# Antibody variants against ribosomal protein bL12

The target is large ribosomal subunit protein bL12: MSITKEQILEAISEMSVMNVVDLITAMEEKFGVSASMSINSNNHNEKDLREEKTEFDIFLKVIGPNKVSVIKTVRSATGLGLKEAKDLVESAPTVLKENISKEDAESLKKTLEDVGAEIEIK

We start from this antibody Fv, with its heavy and light chains each numbered sequentially: VH: QVQLVQSGAEVKKPGASVKVSCKAFGYTFKGHAIHWVRQAPGQGLEWVGWIAPLTGDVNYAQKFQGRVTMTRDTSISTAYMELSRLRSDDTAVYYCARENVNTFSLGIWGQGTMVTVSS VL: DIQMTQSPSSVSASVGDRVTIACRASESVEDVLNWYQQRPGKAPQLLIYAASNLQSGVPSRFSGSGSGTDFTLTINSLQPEDFATYYCQQAFSALSTFGGGTKLEIK

In silico complex, binder last:
Amino acid sequence: MSITKEQILEAISEMSVMNVVDLITAMEEKFGVSASMSINSNNHNEKDLREEKTEFDIFLKVIGPNKVSVIKTVRSATGLGLKEAKDLVESAPTVLKENISKEDAESLKKTLEDVGAEIEIK
Amino acid sequence: QVQLVQSGAEVKKPGASVKVSCKAFGYTFKGHAIHWVRQAPGQGLEWVGWIAPLTGDVNYAQKFQGRVTMTRDTSISTAYMELSRLRSDDTAVYYCARENVNTFSLGIWGQGTMVTVSS
Amino acid sequence: DIQMTQSPSSVSASVGDRVTIACRASESVEDVLNWYQQRPGKAPQLLIYAASNLQSGVPSRFSGSGSGTDFTLTINSLQPEDFATYYCQQAFSALSTFGGGTKLEIK
């Protein structure tokens, strides 16, 4: 008696997120493995063994035509005062923010590109 | 409709902590800073701090440095202010307010949360 | 911190009067100065942003002026609903501050 891969996927697709989490835990115990990439960080060889970058920097390459709007956006996103945000933006090309998540980096990049800045995520 | 809805009134003893929530509706939560402002009975407005929900960066008034913590949960569009080591002079209405990114003005205010600190 | 000083702390006036409220910053805040109205038992409401711009829905009898350190809120031809407390706020610094407030009372 065998259950196909497709039958397993169908059953899992009908489960709640919490039930899927419980299933993952049970599988980890049964097979003696860890399914979480963020938890399994023991002694990784540094070169290409790191799976994915989790922290990103936002680099302002070009201010663009709307310097005032870029300054205001940077102030609101970074907690700087207006003078400090102006000084930072006017020092472009420069790093605006360090060590943020991919999702936050993409959100900040989009927000700044909407006002005409050129942004690179590193 | 754009609005901010705060958690209900709190009564605390001196030395305790309080955590007030501020849930945002009707706009992109990450796009606007949230300020916290308090008002003791019969007194003026006092700025406590603000949080940038996109990055989690905070600024606190020096008076509250070391006692206040501002956080947010972007998945539920909610900002929080926690004030520790409460004293009787922390008794106040605590407001959250949304900043306009272009003008830095506070155009949207929560209804306020009364925090009473008494023995 | 940038200190904001409002004067007077209170003023008594009649319906139809013209009232001027002053706000002074301890250092320049450029034009990043906002004015709020607070009626008893209510949250504050934005009146003026960037020193002189009326918020949407605010009557034209309100006006703001000034830049740098000295700012003024003027109410022309007071109405019954204008008897409230008024606050200035600088948002130039990362550490924002409010003035002490001006209570406008009916004479």
């Amino acid at each position: 008696m065998s259950i196909t891969k497709e039958q397993i996927l169908e059953a899992i697709s009908e489960m709640s997120v919490m039930n899927v989490v419980d299933l993952i835990t049970a599988m980890e115990e049964k097979f003696g493995v860890s399914a979480s990439m963020s938890i399994n960080s023991n002694n990784h060889n540094e070169k290409d063994l790191r799976e994915e970058k989790t922290e990103f920097d936002i680099f302002l390459k070009v201010i663009g035509p709307n310097k005032v709007s870029v300054i205001k956006t940077v102030r609101s996103a970074t907690g700087l005062g207006l003078k400090e945000a102006k000084d930072l933006v006017e020092s472009a090309p420069t790093v605006l923010k360090e060590n943020i998540s991919k999702e936050d980096a993409e959100s900040l990049k989009k927000t700044l590109e909407d006002v005409g800045a050129e942004i690179e995520i590193k | 409709q754009v609005q901010l809805v705060q958690s209900g009134a709190e009564v605390k003893k001196p030395g305790a902590s309080v955590k007030v929530s501020c849930k945002a509706f009707g706009y992109t939560f990450k796009g606007h800073a949230i300020h916290w402002v308090r008002q003791a009975p019969g007194q003026g407005l006092e700025w406590v701090g603000w949080i940038a929900p996109l990055t989690g960066d905070v600024n606190y008034a020096q008076k509250f440095q070391g006692r206040v913590t501002m956080t947010r949960d972007t998945s539920i569009s909610t900002a929080y202010m926690e004030l520790s080591r409460l004293r009787s002079d922390d008794t106040a209405v605590y407001y959250c307010a949304r900043e306009n990114v272009n003008t830095f003005s506070l155009g949207i205010w929560g209804q306020g949360t009364m925090v009473t600190v008494s023995s | 911190d940038i200190q904001m000083t409002q004067s007077p702390s209170s003023v008594s006036a009649s319906v139809g009067d013209r009232v001027t409220i002053a706000c002074r910053a301890s250092e320049s805040v450029e034009d990043v100065l906002n004015w709020y109205q607070q009626r008893p038992g209510k949250a504050p409401q934005l009146l003026i942003y960037a020193a002189s711009n009326l918020q949407s829905g605010v009557p034209s009898r309100f006006s703001g002026s000034g830049s740098g350190t000295d700012f003024t809120l003027t109410i022309n031809s007071l109405q019954p609903e204008d008897f409230a407390t008024y606050y200035c706020q600088q948002a130039f610094s990362a550490l924002s501050t409010f003035g002490g407030g001006t209570k406008l009372e009916i004479k």

All structures here are computed rather than measured, as is every verdict on whether an edit strengthens, weakens or preserves binding.

Round 1. We begin with light A94G, in CDR-L3, and predicted affinity holds about level. The alanine only grazes the target loop of G79, L80 and G81, and so does the glycine. With a few contacts shifting elsewhere, the methyl group appears to contribute little. We stay with the starting design.

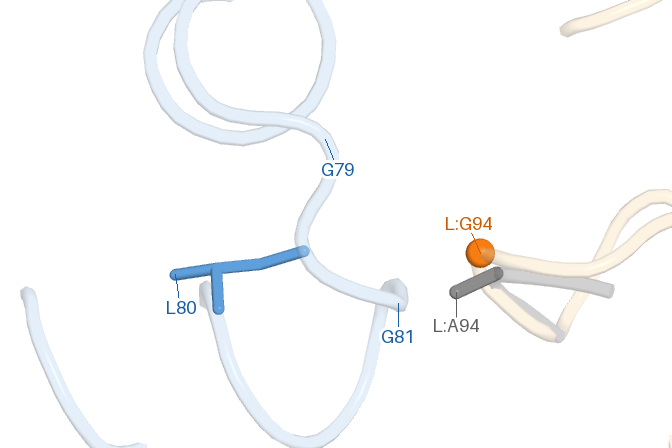
Light A94G beside target G79, L80 and G81, with the old side chain gray, the new one orange and target residues blue, as in every close-up. Throughout, dashed lines are the polar contacts of just the one model drawn; the text goes by what most predictions agree on, which may be fewer bonds.

Round 2. Light F92W, in the same loop, ranks worse. The phenylalanine rests against target L82, and their backbones share a hydrogen bond. Tryptophan keeps both interactions and also reaches target K83, so the contacts do not explain the drop. Notice that touching more of the target is no guarantee of a better rank. We keep the phenylalanine.

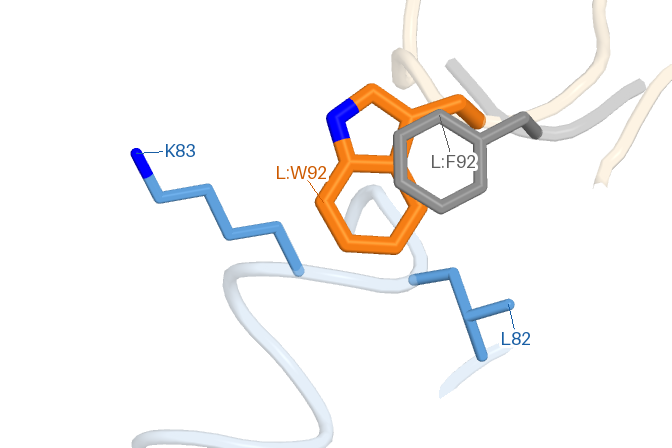
Light F92W with target L82 and K83.

Round 3. With heavy K30H + light V32W, in CDR-H1 and CDR-L1, predicted affinity falls. Histidine gives up the lysine's salt bridge to target E103. Tryptophan lies against target K72 and L82, where valine only brushed L82. New salt bridges form elsewhere, but light A91 loses its backbone hydrogen bond to target R75. The large ring may disturb the fit, though either edit could be responsible, and we keep neither.

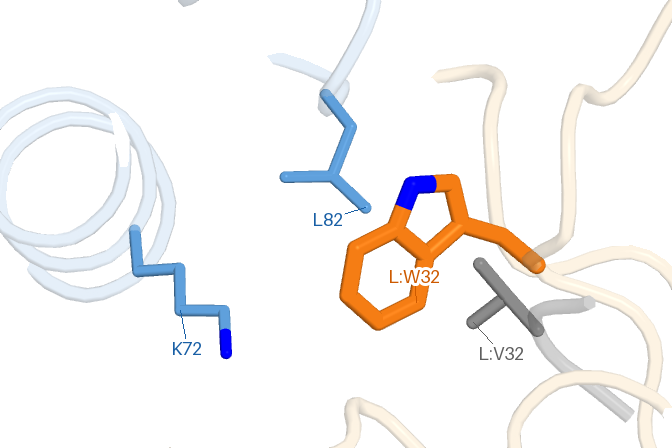
Light V32W with target K72 and L82.

Round 4. Heavy D57E, in CDR-H2, ranks about the same. Aspartate sits against target T78 and forms a salt bridge with target K97. Glutamate, one carbon longer, does both and adds some packing against that lysine. The site seems to accept either length of acid, and the aspartate stays.

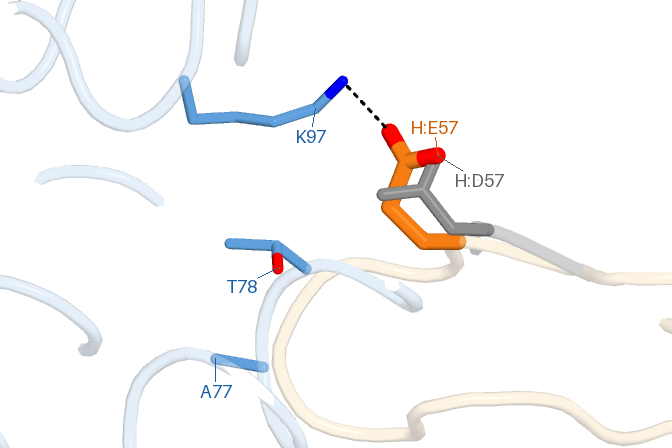
Heavy D57E among target A77, T78 and K97.

Round 5. Heavy L54I, also in CDR-H2, is predicted to strengthen binding. Leucine lies against S107 and L108 on a target helix, and isoleucine extends that contact to T111, a turn farther along. The two side chains are hydrophobic and equal in size, but isoleucine branches closer to the backbone, so the gain probably comes from shape. This becomes the best design so far.

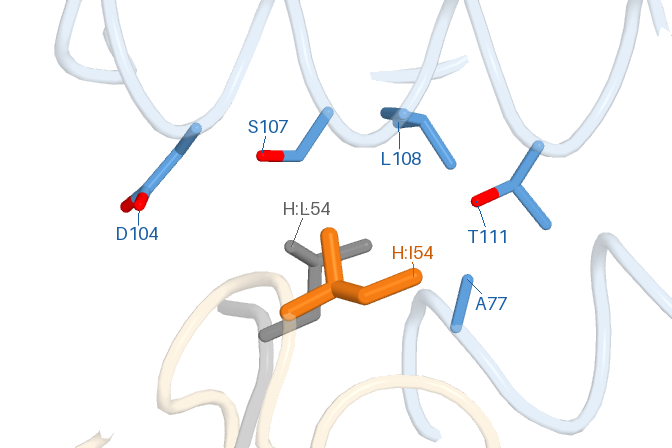
Heavy L54I with target A77, D104, S107, L108 and T111.

Round 6. Next comes heavy G31I, in CDR-H1, and predicted affinity rises slightly. Glycine has no lasting contact with the target, whereas isoleucine just reaches target S76 and T111. A little extra surface covered between the two helices would fit a gain this modest. We carry the edit forward alongside heavy I54.

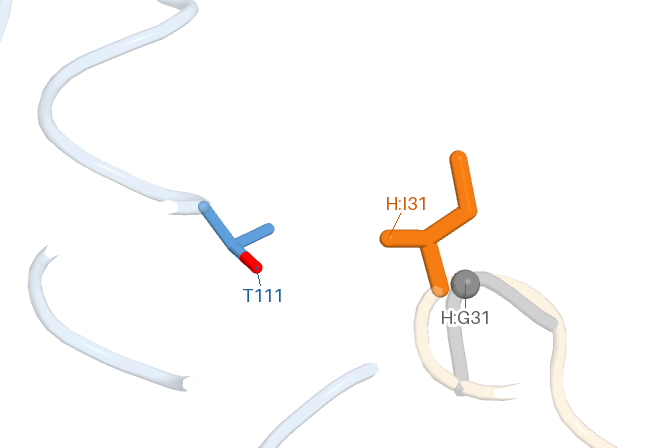
Heavy G31I beside target T111.

Round 7. Heavy V101Y + N102D, both in CDR-H3, ranks worse than the best design so far. Tyrosine exchanges the valine's contact with target S76 for packing and a hydrogen bond at target T73. Aspartate retains the backbone hydrogen bond to target K72 and adds a salt bridge to it. Meanwhile, heavy I54 slips off target T111. The lost packing may outweigh the new polar contacts, and we set the pair aside.

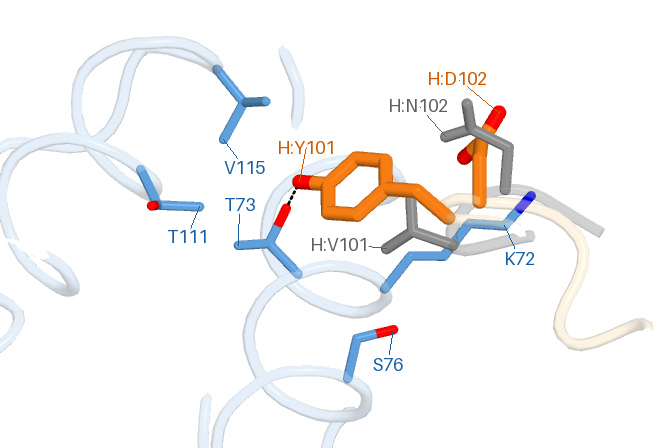
Heavy V101Y + N102D with target K72, T73, S76, T111 and V115.

Round 8. Heavy N102D alone leaves predicted affinity essentially unchanged. Asparagine and aspartate both bond to target K72 through their backbone, and this time no salt bridge appears. That points to the tyrosine, alone or in combination, as the likely trouble in round 7. The best design so far is unchanged.

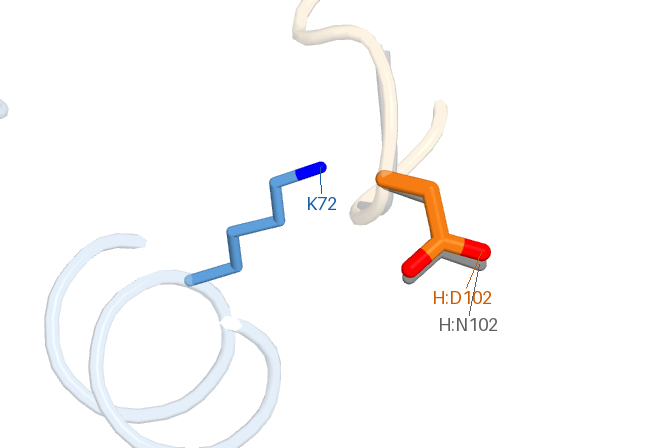
Heavy N102D beside target K72.

Round 9. Back in CDR-H2, heavy T55I + D57L ranks far worse. Threonine's hydrogen bond to the backbone of target A77 disappears, as does aspartate's salt bridge with target K97. Both replacements lean against that lysine, with isoleucine also touching target D104 and leucine target T78. Covering charged groups with hydrocarbon while removing polar partners is probably costly, though we cannot divide the cost between the edits. Both are dropped.

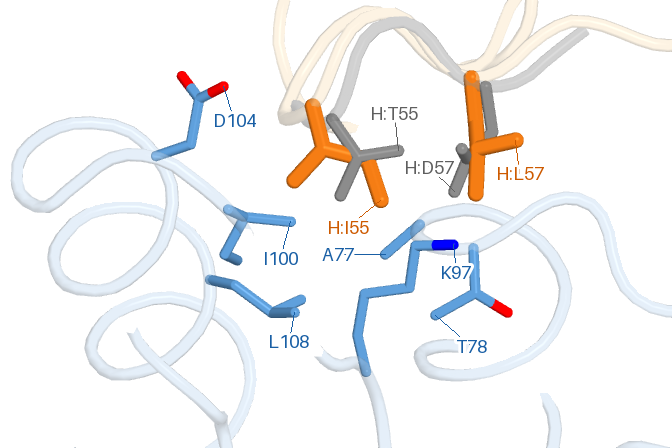
Heavy T55I + D57L among target A77, T78, K97, I100, D104 and L108.

Round 10. Heavy E99Q + N102Q, in CDR-H3, is predicted to weaken binding. At heavy 99, a salt bridge with target R75 gives way to a hydrogen bond with target S76. Heavy Q102 keeps the backbone bond to target K72, packs against it and also bonds to target T73. The missing charge pair is a plausible cause, but the edits come together, and heavy I54 also loses target T111. We adopt neither.

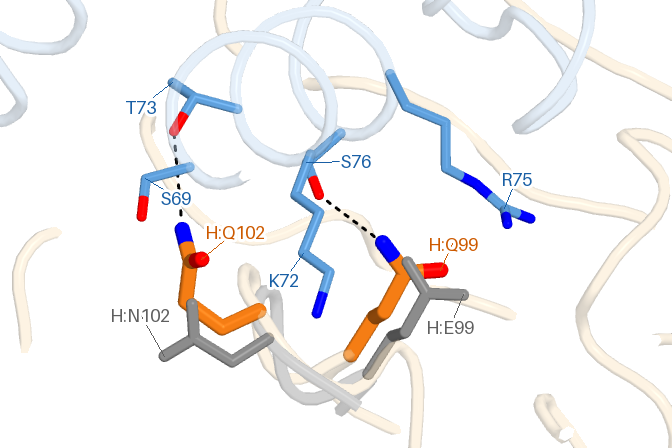
Heavy E99Q + N102Q with target S69, K72, T73, R75 and S76.

Round 11. When we make heavy I31Y, predicted affinity falls. The ring settles against target T111, which the isoleucine only skimmed. However, heavy I54 loses its own contact with that threonine, and heavy R72, in the framework, loses a salt bridge to target D104. The bulkier residue may win its contact at its neighbours' expense, so isoleucine remains.

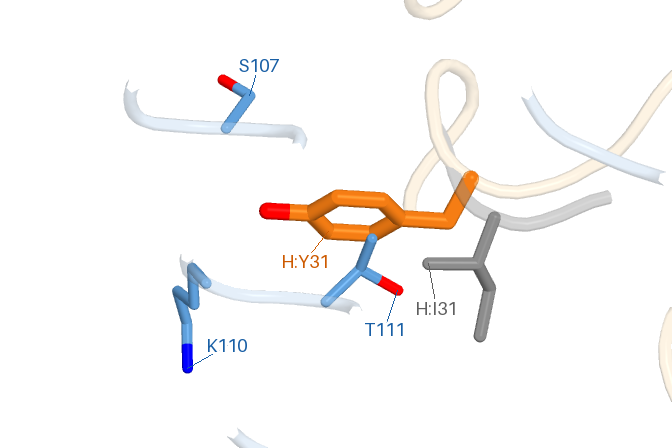
Heavy I31Y with target S107, K110 and T111.

Round 12. Heavy N59Y, in CDR-H2, sends predicted affinity sharply down. Asparagine forms a hydrogen bond to the backbone of target G79. The tyrosine variant cannot be placed reliably on the target, so we have no new contacts to interpret. Perhaps the ring is too large for a spot where a small amide meets the target loop. Asparagine stays.

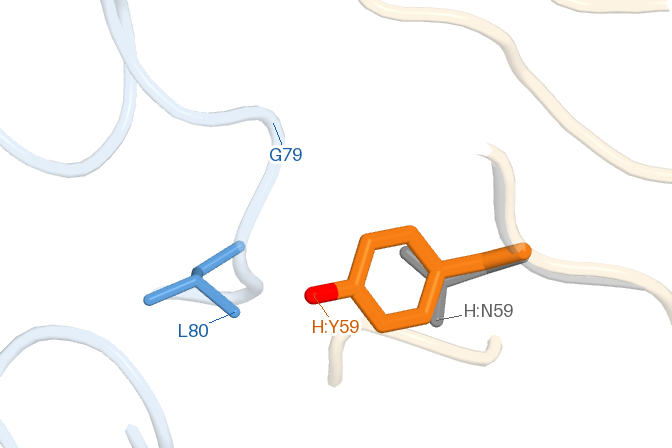
Heavy N59Y near target G79 and L80, with the old binder superimposed on the new pose.

Round 13. Heavy W50H, also in CDR-H2, ranks roughly level with the best design so far. Tryptophan covers target S76 and G79, while the smaller histidine hardly reaches G79. Heavy I54 also trades target L108 and T111 for A77. We might expect a penalty, and the contacts do not tell us why none appears. We continue with tryptophan.

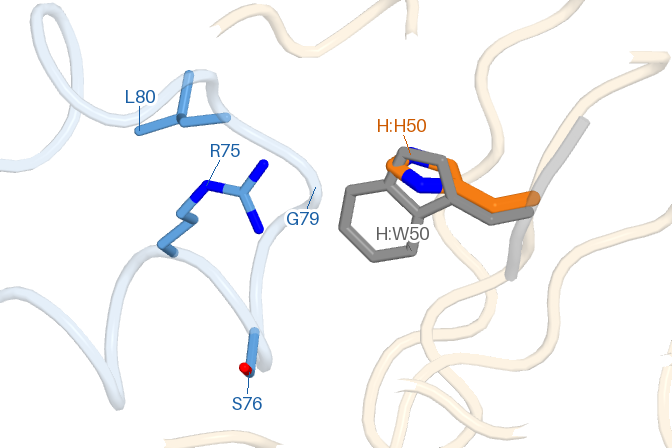
Heavy W50H with target R75, S76, G79 and L80.

Round 14. Heavy I54L + V101K, spanning CDR-H2 and CDR-H3, ranks worse. Leucine holds on to target S107 and L108 but not T111. Lysine gives up the valine's contact with target S76 and finds no stable partner, perhaps because a positive charge is poorly suited to a helix bearing target K72 and R75. Each edit removes packing, so either could contribute, and neither is kept.

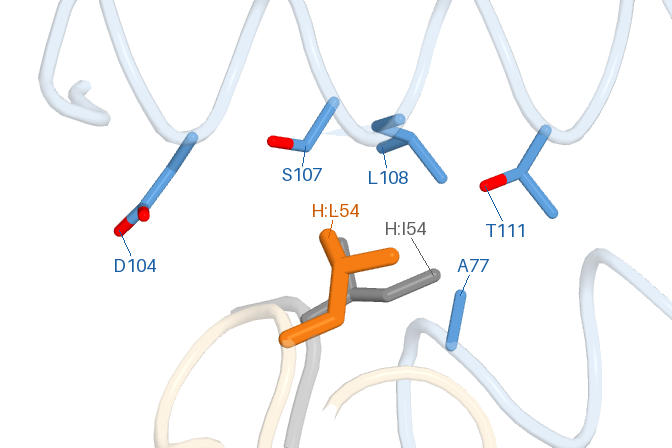
Heavy I54L, one edit of the pair, with target A77, D104, S107, L108 and T111.

Round 15. Heavy I54L by itself is predicted to weaken binding too. Leucine now lies against target D104 and L108, leaving S107 and T111, and the salt bridge from heavy R72 to target D104 is lost. This agrees with round 5: leucine again misses target T111, which supports the idea that isoleucine's branching suits this helix. We retain isoleucine.

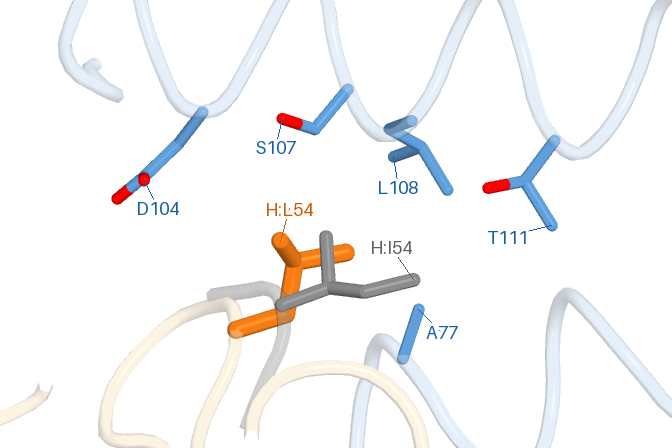
Heavy I54L as a single edit, with target A77, D104, S107, L108 and T111.

Round 16. With heavy K30I + N102D, in CDR-H1 and CDR-H3, predicted affinity rises slightly. In the best design so far, the lysine touches target S107 and hydrogen bonds to it, whereas isoleucine makes only glancing contact. Aspartate preserves the backbone bond to target K72. Since heavy N102D alone is neutral, the gain presumably comes from heavy K30I or the pairing, though the contacts offer no explanation. Both edits go forward.

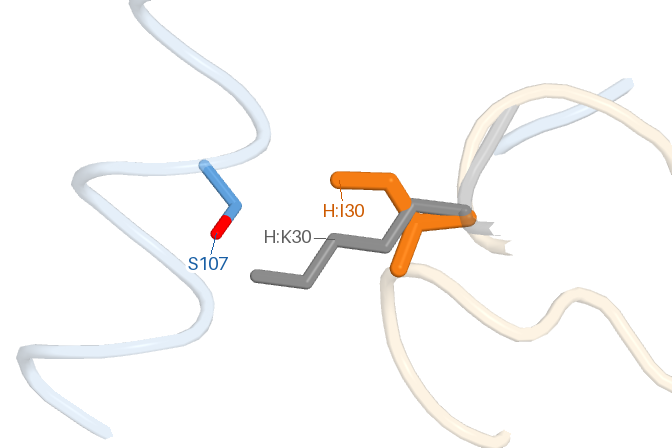
Heavy K30I beside target S107.

Round 17. Heavy A33G, in CDR-H1, makes no appreciable difference to the ranking. Alanine and glycine both sit at the very edge of contact with target S76, so the methyl group seems to do little work here. We leave the alanine in place.

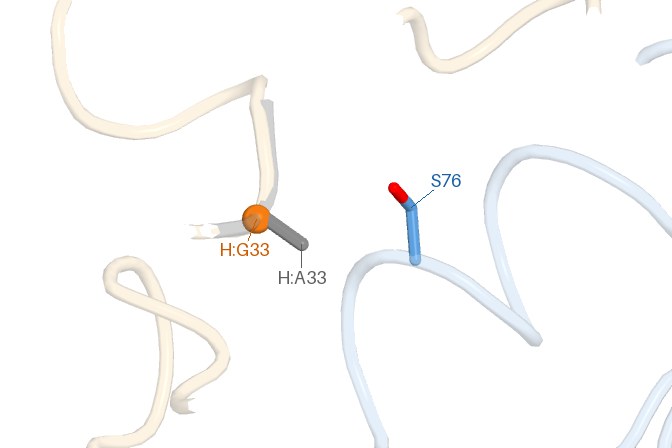
Heavy A33G beside target S76.

Round 18. For light A91S, in CDR-L3, predicted affinity stays about where it is. Both residues hydrogen bond to target R75 through the backbone, which probably explains why one small side chain can stand in for another. The added hydroxyl finds no partner on the target, and the edit is not carried forward.

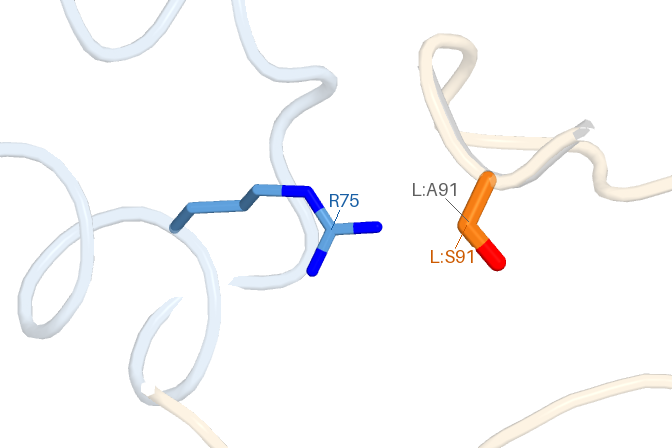
Light A91S beside target R75.

Round 19. Heavy W50Y + light A94L, in CDR-H2 and CDR-L3, ranks far worse. Beforehand, the tryptophan rests on target S76 and G79, and the alanine skims target G79 through G81. Afterwards, the modelled complex is too uncertain to read. These positions tolerate histidine and glycine respectively, so leucine crowding the target loop is one possibility, but neither new edit is tested alone. We discard both.

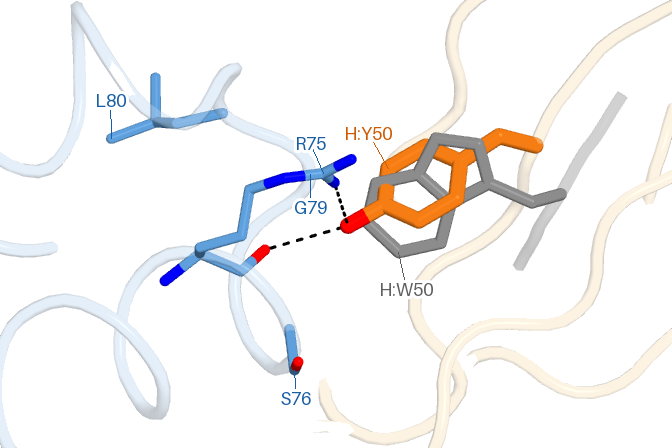
Heavy W50Y with target R75, S76, G79 and L80.

The best design overall is the one from round 16, carrying heavy K30I + G31I + L54I + N102D. It ranks far better than the start, and its interface is predicted with confidence.

Here is its sequence: VH: QVQLVQSGAEVKKPGASVKVSCKAFGYTFIIHAIHWVRQAPGQGLEWVGWIAPITGDVNYAQKFQGRVTMTRDTSISTAYMELSRLRSDDTAVYYCARENVDTFSLGIWGQGTMVTVSS VL: DIQMTQSPSSVSASVGDRVTIACRASESVEDVLNWYQQRPGKAPQLLIYAASNLQSGVPSRFSGSGSGTDFTLTINSLQPEDFATYYCQQAFSALSTFGGGTKLEIK

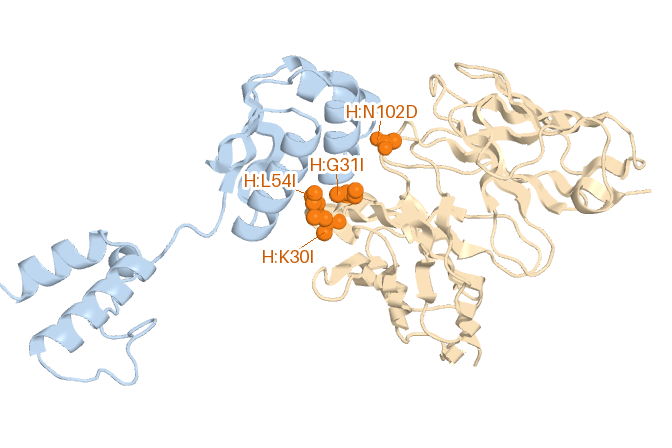
The whole final complex, with the target pale blue, the binder pale orange and the side chains that differ from the start shown as orange spheres.

So what does this target want from a binder? Against the helix bearing target S107, L108 and T111, the predictions favor isoleucine over leucine at heavy 54, the clearest gain from a single edit. They mildly favor isoleucine at heavy 31, whose backbone bonds to target S76 in the final model. Isoleucine at heavy 30 has slight support, and only in company with heavy D102.

Around the target's loop, the predictions favor keeping the polar partners: an acid at heavy 57 for target K97, glutamate at heavy 99 for target R75, and the compact heavy T55 and N59 for the backbone of target A77 and G79. The evidence for heavy 55, 57 and 99 rests largely on paired edits. Hydrophobic packing completes the modelled interface, with heavy V101 on target S76, light F92 on target L82, and the unvaried heavy A52 and F104 on target A77 and on target K72, R75 and L82 respectively. Heavy 102 and light 91 bond through their backbones and accept conservative replacements.

Finally, the predictions argue against making heavy 55 and 57 hydrophobic together, and against larger aromatics at heavy 31, heavy 59 or light 92. With less certainty, they also disfavor added bulk at heavy 101, light 32 and light 94. On this surface, they favor a close fit with the polar partners intact over simply reaching more of the target.